# Fitting a nanobody to a mixed greasy and charged site on a methyltransferase

This site puts a tryptophan and a leucine right beside arginines and a glutamate. A binder has to cover hydrophobic surface without stranding the neighbouring charges away from water or a partner. The target is a methyltransferase sequence from Myxococcaceae, and the binder is a nanobody.

Target: MEKAVARPELACELQDVVRAADHLLVPRGALFMVYPASRFGELTSVLWLHRMEPRTARWGHPLADRPAKLVLLHAIKAGRADLTVLPPLVLHGDDEHAFTDEVNAMLF

Starting nanobody: QVQLVESGGGLVQAGGSLRLSCAASGFTSSNNVVHWYRQAPGKEREWVAAIITSIGYTHYADSVKGRFTISRDNAKNTVYLQMNSLKPEDTAVYYCNVYARDDDGYYNDYWGQGTQVTVSS

Predicted structure:
Amino acid sequence: MEKAVARPELACELQDVVRAADHLLVPRGALFMVYPASRFGELTSVLWLHRMEPRTARWGHPLADRPAKLVLLHAIKAGRADLTVLPPLVLHGDDEHAFTDEVNAMLF
Amino acid sequence: QVQLVESGGGLVQAGGSLRLSCAASGFTSSNNVVHWYRQAPGKEREWVAAIITSIGYTHYADSVKGRFTISRDNAKNTVYLQMNSLKPEDTAVYYCNVYARDDDGYYNDYWGQGTQVTVSS
């Protein structure tokens, strides 16, 4: 499997999601995640335990002047340690469309 | 220049304990992921435990949770695996693996030679 997309639910442990992706992905396979911004530190630690290297990150803000709520992360199995932080995504009241478009662009 | 030396293996009766050591040298960064793996005769190598040395974040295989503890001594560049309540099924060669950034910024796996652990009935 060359790509995986994960949107962990509240009852799903991050370790289990990343372990499943590690099992399914070939070397250099891509993992795309949408995750709470507040748990970014844990996310990178779990990814690193599984040799997943973040390549891009994009922060999702409800409004431009508000703290990020989400991180959209692209990681590569056995990739280079070379992170690019992409321009932020600002979510407005009905920004589900814009958010969905950006996630779909990362997948395809 | 990178060197990993495992030690602490040996023969022990079931229910006993051993402490393995993985001493590392030659790495450009002290912040690494250190893994323990094991391989029994005729079986595939299996992951046992890991630690991120800078912050002490650990994770264990289900088969060893509650019995094994991975820890570090960063002053000595050494990672330990304390193995308690040993079972004959734990008999294997135990390998230290370090996932570390090289001089060119690429992450690589480095392997030790292994240390034999034998648990008798």
């Amino acid at each position: 499997m060359e790509k995986a997309v994960a949107r962990p639910e509240l009852a799903c442990e991050l370790q289990d999601v990343v372990r499943a992706a590690d099992h399914l992905l070939v070397p250099r396979g891509a993992l795309f995640m949408v995750y709470p911004a507040s748990r970014f530190g844990e996310l990178t630690s779990v990814l690193w335990l599984h040799r997943m290297e973040p390549r891009t990150a994009r922060w999702g803000h409800p409004l431009a002047d508000r703290p990020a709520k989400l991180v959209l992360l692209h990681a590569i199995k056995a990739g280079r340690a070379d992170l690019t932080v992409l321009p932020p995504l600002v979510l407005h009241g009905d920004d589900e469309h814009a958010f969905t478009d950006e996630v779909n662009a990362m997948l395809f | 220049q990178v060197q990993l030396v495992e030690s602490g293996g040996g023969l022990v009766q079931a229910g006993g304990s051993l402490r393995l050591s993985c001493a590392a040298s030659g790495f450009t960064s002290s912040n690494n992921v250190v893994h323990w793996y094991r391989q029994a005769p005729g079986k595939e190598r299996e992951w046992v435990a890991a630690i991120i040395t800078s912050i002490g974040y650990t994770h264990y295989a289900d088969s060893v949770k509650g019995r094994f503890t991975i820890s570090r001594d960063n002053a000595k560049n050494t990672v330990y695996l304390q193995m308690n309540s040993l079972k004959p099924e734990d008999t294997a060669v135990y390998y230290c693996n370090v996932y570390a950034r090289d001089d060119d910024g690429y992450y690589n796996d480095y392997w030790g030679q292994g240390t034999q652990v034998t648990v008798s009935s």

Every structure and binding effect here is a computed estimate, untested by experiment. Numbering runs sequentially along each chain rather than following an antibody scheme. Mutations are always in the binder, and each variant is compared with the baseline, the best design up to that point.

Initially, CDR1 and CDR2 lie against target Trp48 and Leu49, while framework and CDR3 residues surround target Arg51.

## CDR3 and the surface around target Trp48

Given Asp104Gln, the variant is expected to bind about as well as the baseline. The aspartate has no steady contact, and the glutamine only grazes target Arg80, so the charge here seems unimportant. Asp104 stays.

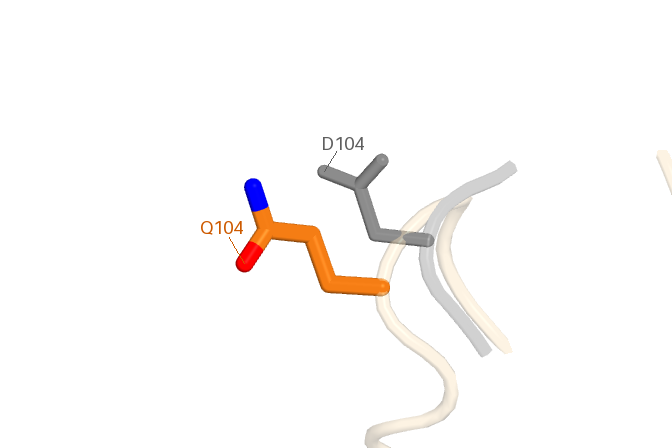
Asp104Gln, with no target residue near enough to draw; close-ups show old side chains gray, new ones orange and target residues blue. Here and below, any dashes link polar atoms that lie close in one sampled model; the description keeps to bonds found in a majority of the models.

Tyr107Pro: a much better binder by prediction, and the new baseline. The tyrosine lies against target Trp48, Glu53 and Ala81, whereas proline settles on the target's Ala78 and Gly79. Binder Asn31 gains a hydrogen bond to Trp48, and binder Trp47 and Ala50 gain packing, outweighing lost hydrogen bonds from His59 and Tyr99. A compact, rigid residue probably lets the whole face seat better.

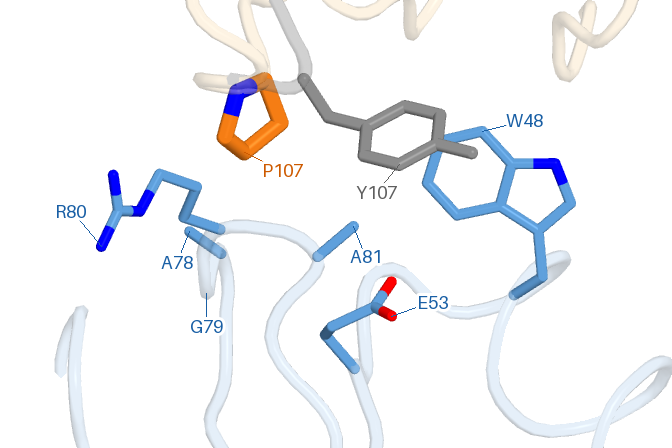
Tyr107Pro with target Trp48, Glu53 and Ala78 through Ala81.

Introducing Tyr99Ile sharply lowers predicted affinity, and it is dropped. This CDR3 tyrosine spans target Trp48 and Arg51, but isoleucine reaches only the arginine, and binder Tyr37 loses its hydrogen bond there. A flat ring likely suits both indole and guanidinium better than a branched chain does.

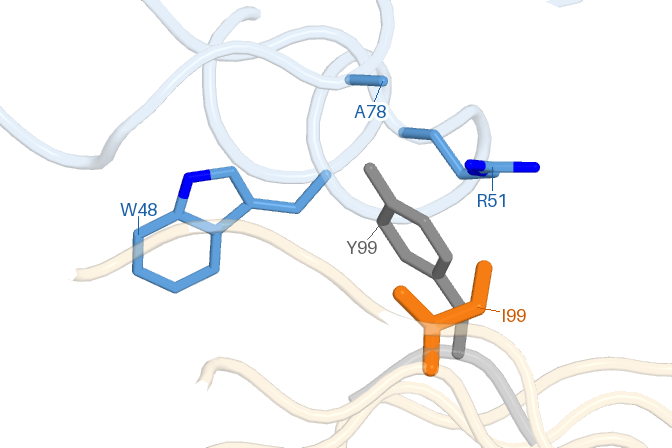
Tyr99Ile with target Trp48, Arg51 and Ala78.

## CDR2 on the helices, CDR3 along the loop

Predicted affinity for the Tyr57Val variant stays about the same, so the baseline stands. This CDR2 tyrosine hydrogen-bonds to target Gln15 and covers Ser45, Val46 and Leu49; valine merely brushes Leu49. Binder His59 picks up a bond to Gln15, which may compensate.

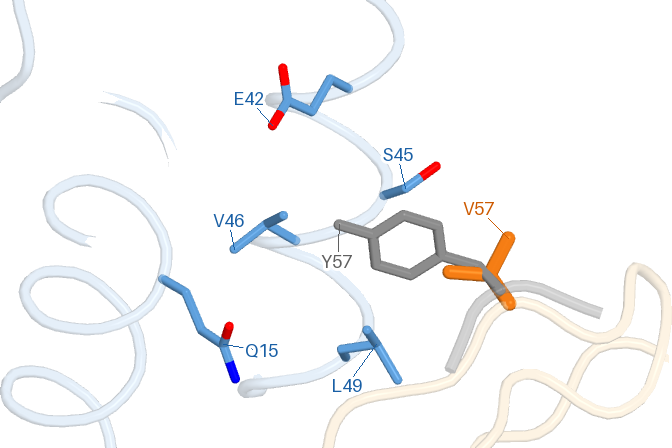
Tyr57Val with target Gln15, Ser45, Val46 and Leu49.

The modelled interaction of the Gly105Ser variant gains strength, making it the baseline. Both residues only skim target Arg80 and Ala81, so direct contact does not explain this. Serine may restrict CDR3's flexibility. Elsewhere, binder Asn31 now bonds to target Trp48 through backbone, and binder Thr58 gains a backbone bond to target Gln15.

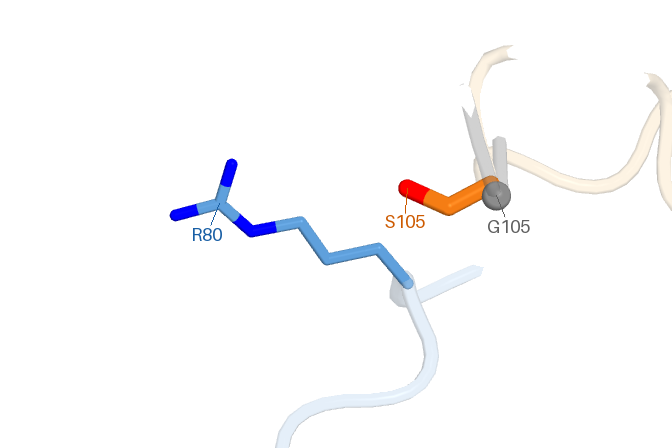
Gly105Ser beside target Arg80.

Given Ile52Leu + Tyr57Leu + Tyr99Phe, the variant is expected to outperform the baseline, and all three carry forward. Leu52 keeps target Ser45 and Trp48 but leaves Leu49. Leu57 gives up the Gln15 hydrogen bond and covers target Ser45, Val46 and Leu49. Phe99 loses a bond to the target Arg51 backbone, retains its packing and adds Ala78. Nonpolar side chains plausibly suit this patch, though no single mutation can take the credit.

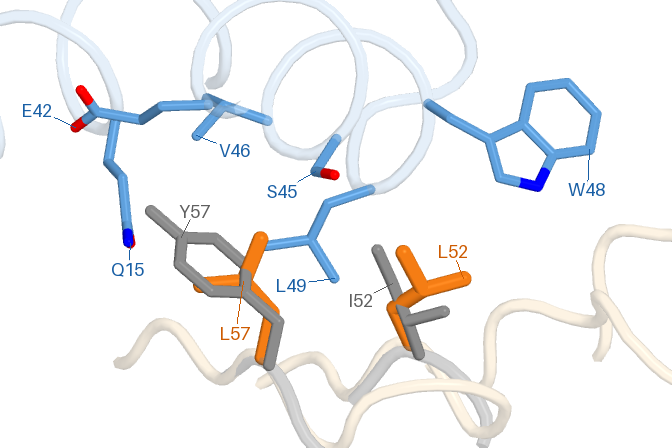
Ile52Leu and Tyr57Leu with target Gln15, Ser45, Val46, Trp48 and Leu49.

## The CDR3 rim and the target's arginines

Thr58Ser + Asp103Glu + Tyr106Val: a much weaker predicted binder, so it is discarded. Ser58 loses the backbone bond to target Gln15, and position 103 has no steady contact either way. Val106 abandons the tyrosine's packing on target Arg28 and Arg80. That is a plausible culprit, but the mutations are not separated here.

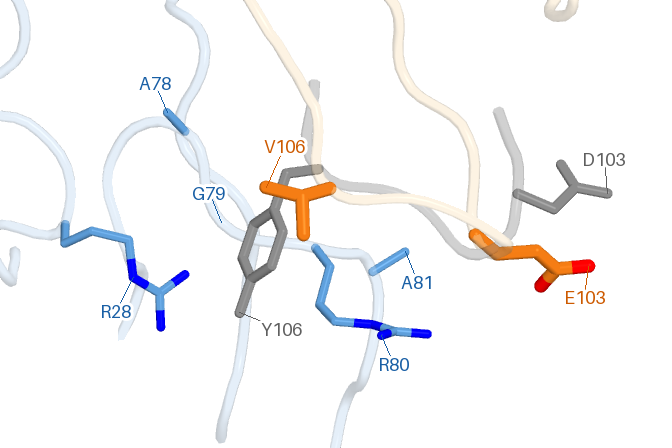
Tyr106Val and Asp103Glu with target Arg28 and Ala78 through Ala81.

Introducing the reversion Pro107Tyr lowers predicted affinity, so proline stays. In this baseline, proline touches target Trp48 and Ala78. Tyrosine trades these for a hydrogen bond to target Glu53, while binder Asn31, Val33 and Leu52 lose contacts with Trp48. The new bond apparently cannot pay for the uncovered tryptophan.

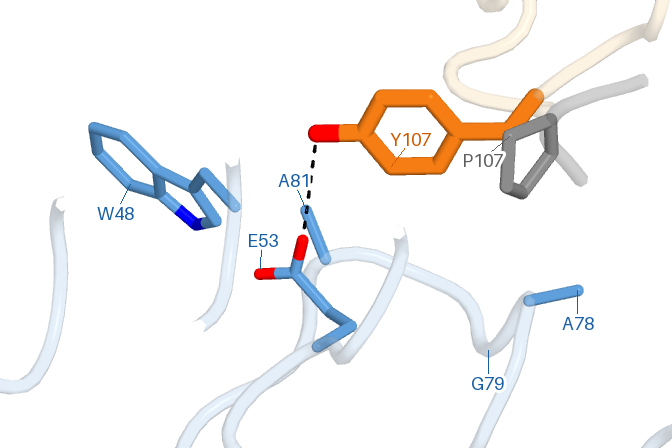
Pro107Tyr with target Trp48, Glu53, Ala78, Gly79 and Ala81.

Predicted affinity for the Tyr106Glu variant goes down, and tyrosine is retained. An acid near target Arg28 and Arg80 sounds attractive, but glutamate hardly reaches them and forms no salt bridge. Several binder contacts with target Trp48 also disappear. These arginines seem to favor a broad ring to lie against.

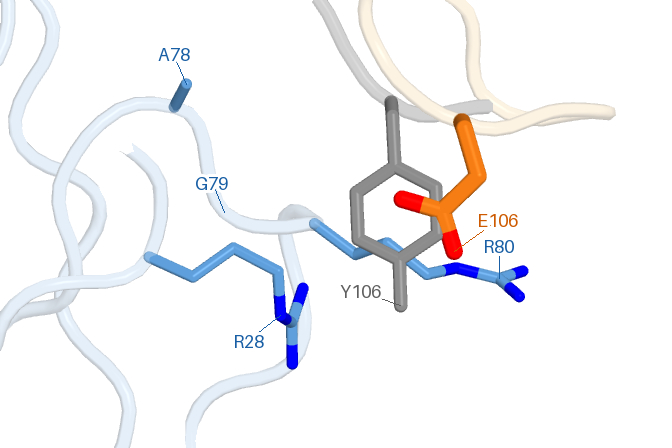
Tyr106Glu with target Arg28 and Arg80.

The computed interaction of the Asp109Tyr variant loses strength, and it is set aside. The aspartate forms a salt bridge with target Arg51, which tyrosine replaces with packing on Arg51 and Ala78. This arginine, already flanked by binder Phe99, probably needs a countercharge more than another ring.

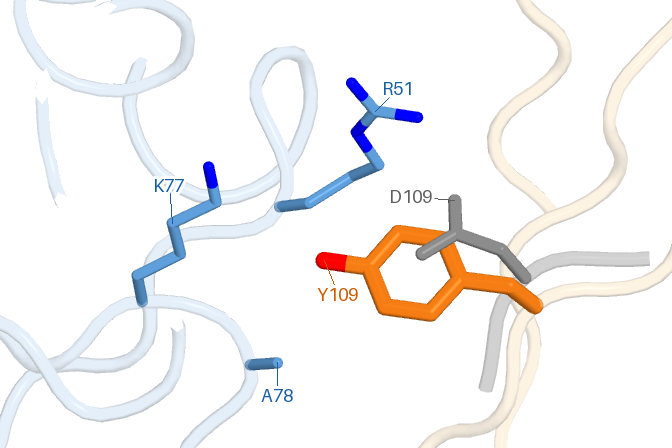
Asp109Tyr with target Arg51, Lys77 and Ala78.

Given Thr28Pro + Phe99Tyr + Pro107Tyr, the variant is expected to fall short of the baseline, which stands. Binder position 28 in CDR1 makes no steady contact in either form. Tyr99 keeps its packing and hydrogen-bonds to target Glu53, and Tyr107 leaves Trp48 and Ala78 for that same glutamate. Binder Arg101 loses its Glu53 salt bridge and Trp48 packing. Since Pro107Tyr is unfavorable alone, the hydroxyl at 99 need not be to blame.

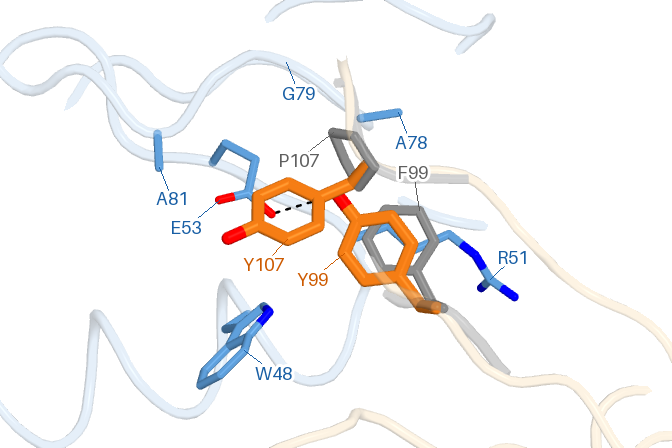
Phe99Tyr and Pro107Tyr with target Trp48, Arg51, Glu53 and Ala78.

## The CDR2 edge near target Gln15

Thr58Val: no real change in predicted binding, and threonine stays. The backbone hydrogen bond to target Gln15 gives way to glancing contact with Gln15 and Leu49, apparently at little cost.

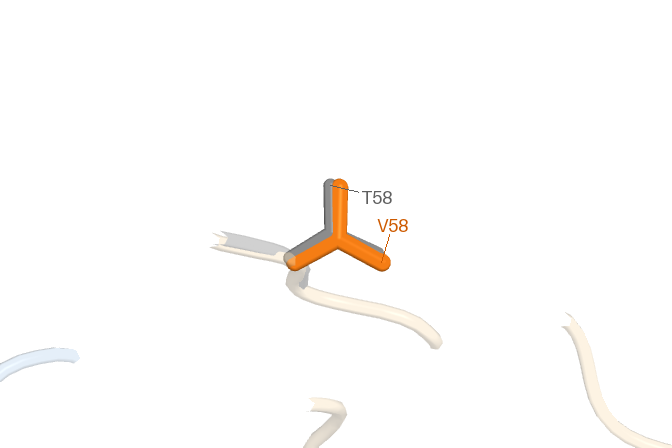
Thr58Val, with no target residue close enough to show.

Introducing Thr58Asn keeps predicted affinity about level, so the baseline is unchanged. Asparagine loses the same bond and makes the same faint contacts. With polar and nonpolar replacements both tolerated, this position looks permissive.

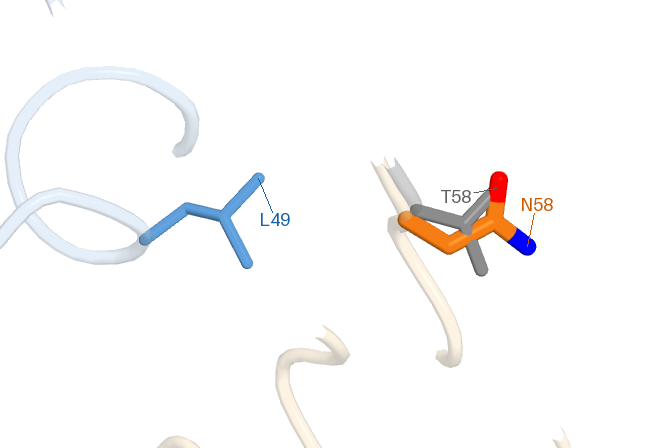
Thr58Asn near target Leu49.

## The centre of the site and its CDR2 border

Predicted affinity for the Phe99Val variant drops, and the ring is kept. Phenylalanine touches target Trp48, Arg51 and Ala78, but valine retains only Arg51. Binder Asn31, Val33 and Pro107 also lose hold of Trp48. As with isoleucine, a branched aliphatic residue seems unable to bridge the site.

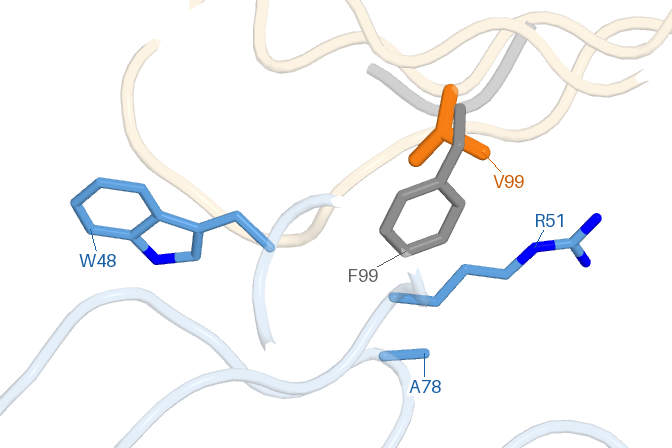
Phe99Val with target Trp48, Arg51 and Ala78.

The modelled interaction of the Arg101Trp variant weakens, so it is rejected. This CDR3 arginine both packs against target Trp48 and pairs with Glu53. Tryptophan only grazes those two and Gly79, and other Trp48 contacts fall away. Arginine's long chain and charged tip probably suit this boundary between nonpolar and acidic surface.

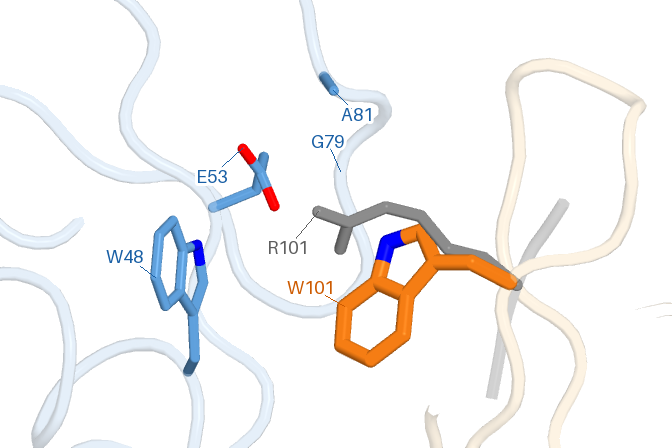
Arg101Trp with target Trp48, Glu53, Gly79 and Ala81.

Given Ile55Val, the variant is expected to match the baseline, and isoleucine remains. This CDR2 residue only brushes target Ser45, so there is little to lose when the shorter valine drops that contact.

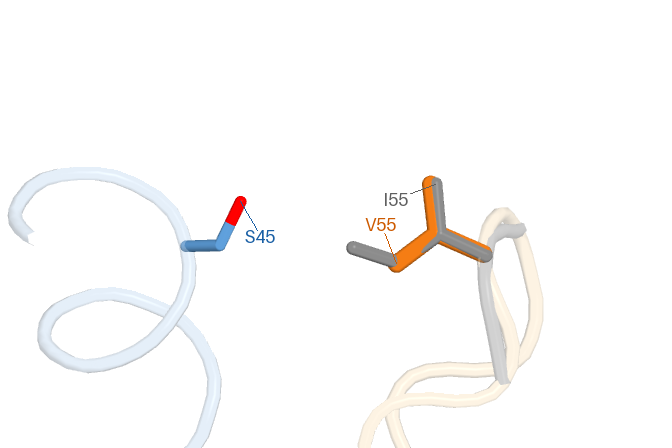
Ile55Val near target Ser45.

## Across the binding face

Ala50Val + Asn97Phe + Asp103Lys: a far worse predicted binder, not carried forward. In the baseline, binder Ala50 sits on target Leu49, Asn97 hydrogen-bonds to target Arg51, and Asp103 has no steady partner. The variant cannot be placed reliably, so its contacts are unknown. Crowding and a lost arginine partner are possible causes.

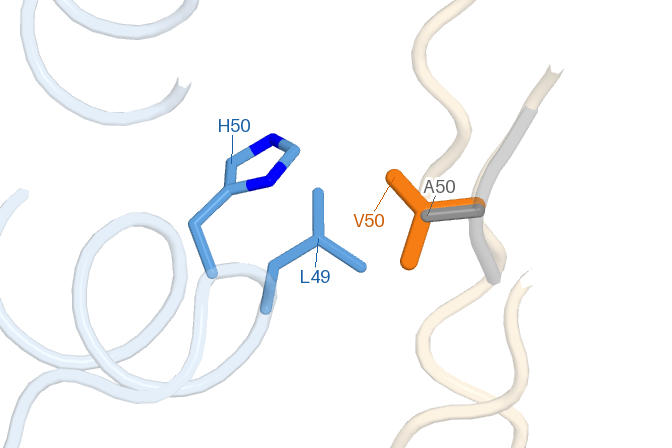
Ala50Val with target Leu49 and His50, with the variant laid onto the earlier design's pose.

Introducing Val33Leu + Ser105Asp + Pro107Phe greatly lowers predicted affinity, and the baseline holds. Beforehand, binder Val33 covers target Trp48 and Leu49, Ser105 skims Arg80, and Pro107 touches Trp48 and Ala78. No trustworthy binding arrangement emerges afterward. Extra bulk around the tryptophan could be responsible, but that is a guess.

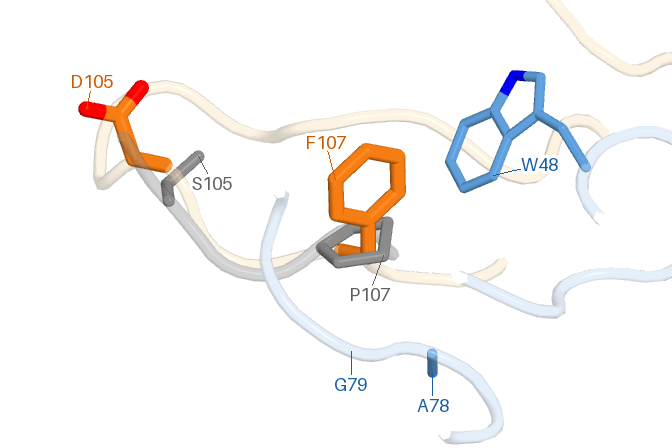
Pro107Phe and Ser105Asp with target Trp48, Ala78 and Gly79, with the variant overlaid on the earlier pose.

Predicted affinity for the Asn31Tyr + Leu57Trp + Pro107Glu variant falls steeply, and it is dropped. The mutations replace a backbone-bonded neighbour of target Trp48, the leucine covering target Ser45, Val46 and Leu49, and the proline on Trp48 and Ala78. Its position on the target is too uncertain to assign blame, though larger rings and a charge beside nonpolar surface could each interfere.

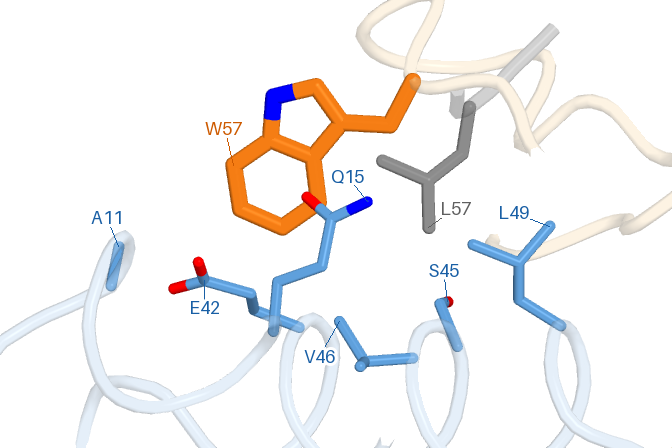
Leu57Trp with target Gln15, Glu42, Ser45, Val46 and Leu49.

## What this target asks of a binder

The best design carries Ile52Leu + Tyr57Leu + Tyr99Phe + Gly105Ser + Tyr107Pro. It is predicted to bind far better than the starting nanobody, with a confidently modelled interface.

Final nanobody: QVQLVESGGGLVQAGGSLRLSCAASGFTSSNNVVHWYRQAPGKEREWVAAILTSIGLTHYADSVKGRFTISRDNAKNTVYLQMNSLKPEDTAVYYCNVFARDDDSYPNDYWGQGTQVTVSS

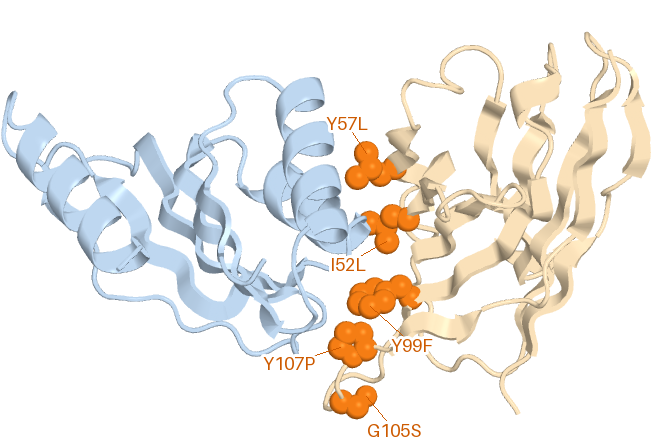
The final complex, with the target pale blue, the binder pale orange and side chains changed from the start as orange spheres.

The predictions favor close coverage of target Trp48 and Leu49. That means an aromatic ring at binder position 99, a compact proline at 107, and modest hydrophobic residues at 33, 50, 52 and 57, although those four are less cleanly tested. Serine is preferred to glycine at 105, perhaps for loop shape.

Around that patch, the models favor specific partners for the target's charges. Binder Asp109 pairs with Arg51, supported by hydrogen bonds from Tyr37 and Asn97. Binder Arg101 pairs with Glu53, and binder Tyr106 lies against Arg28 and Arg80. Binder positions 55, 58 and 104 tolerate the single mutations tried.

The predictions argue against branched aliphatics at 99, tyrosine at 107, glutamate at 106, and swapping either salt bridge for an aromatic ring. Enlarging several contact residues at once also fares poorly, and a new hydrogen bond is a poor trade when it uncovers target Trp48.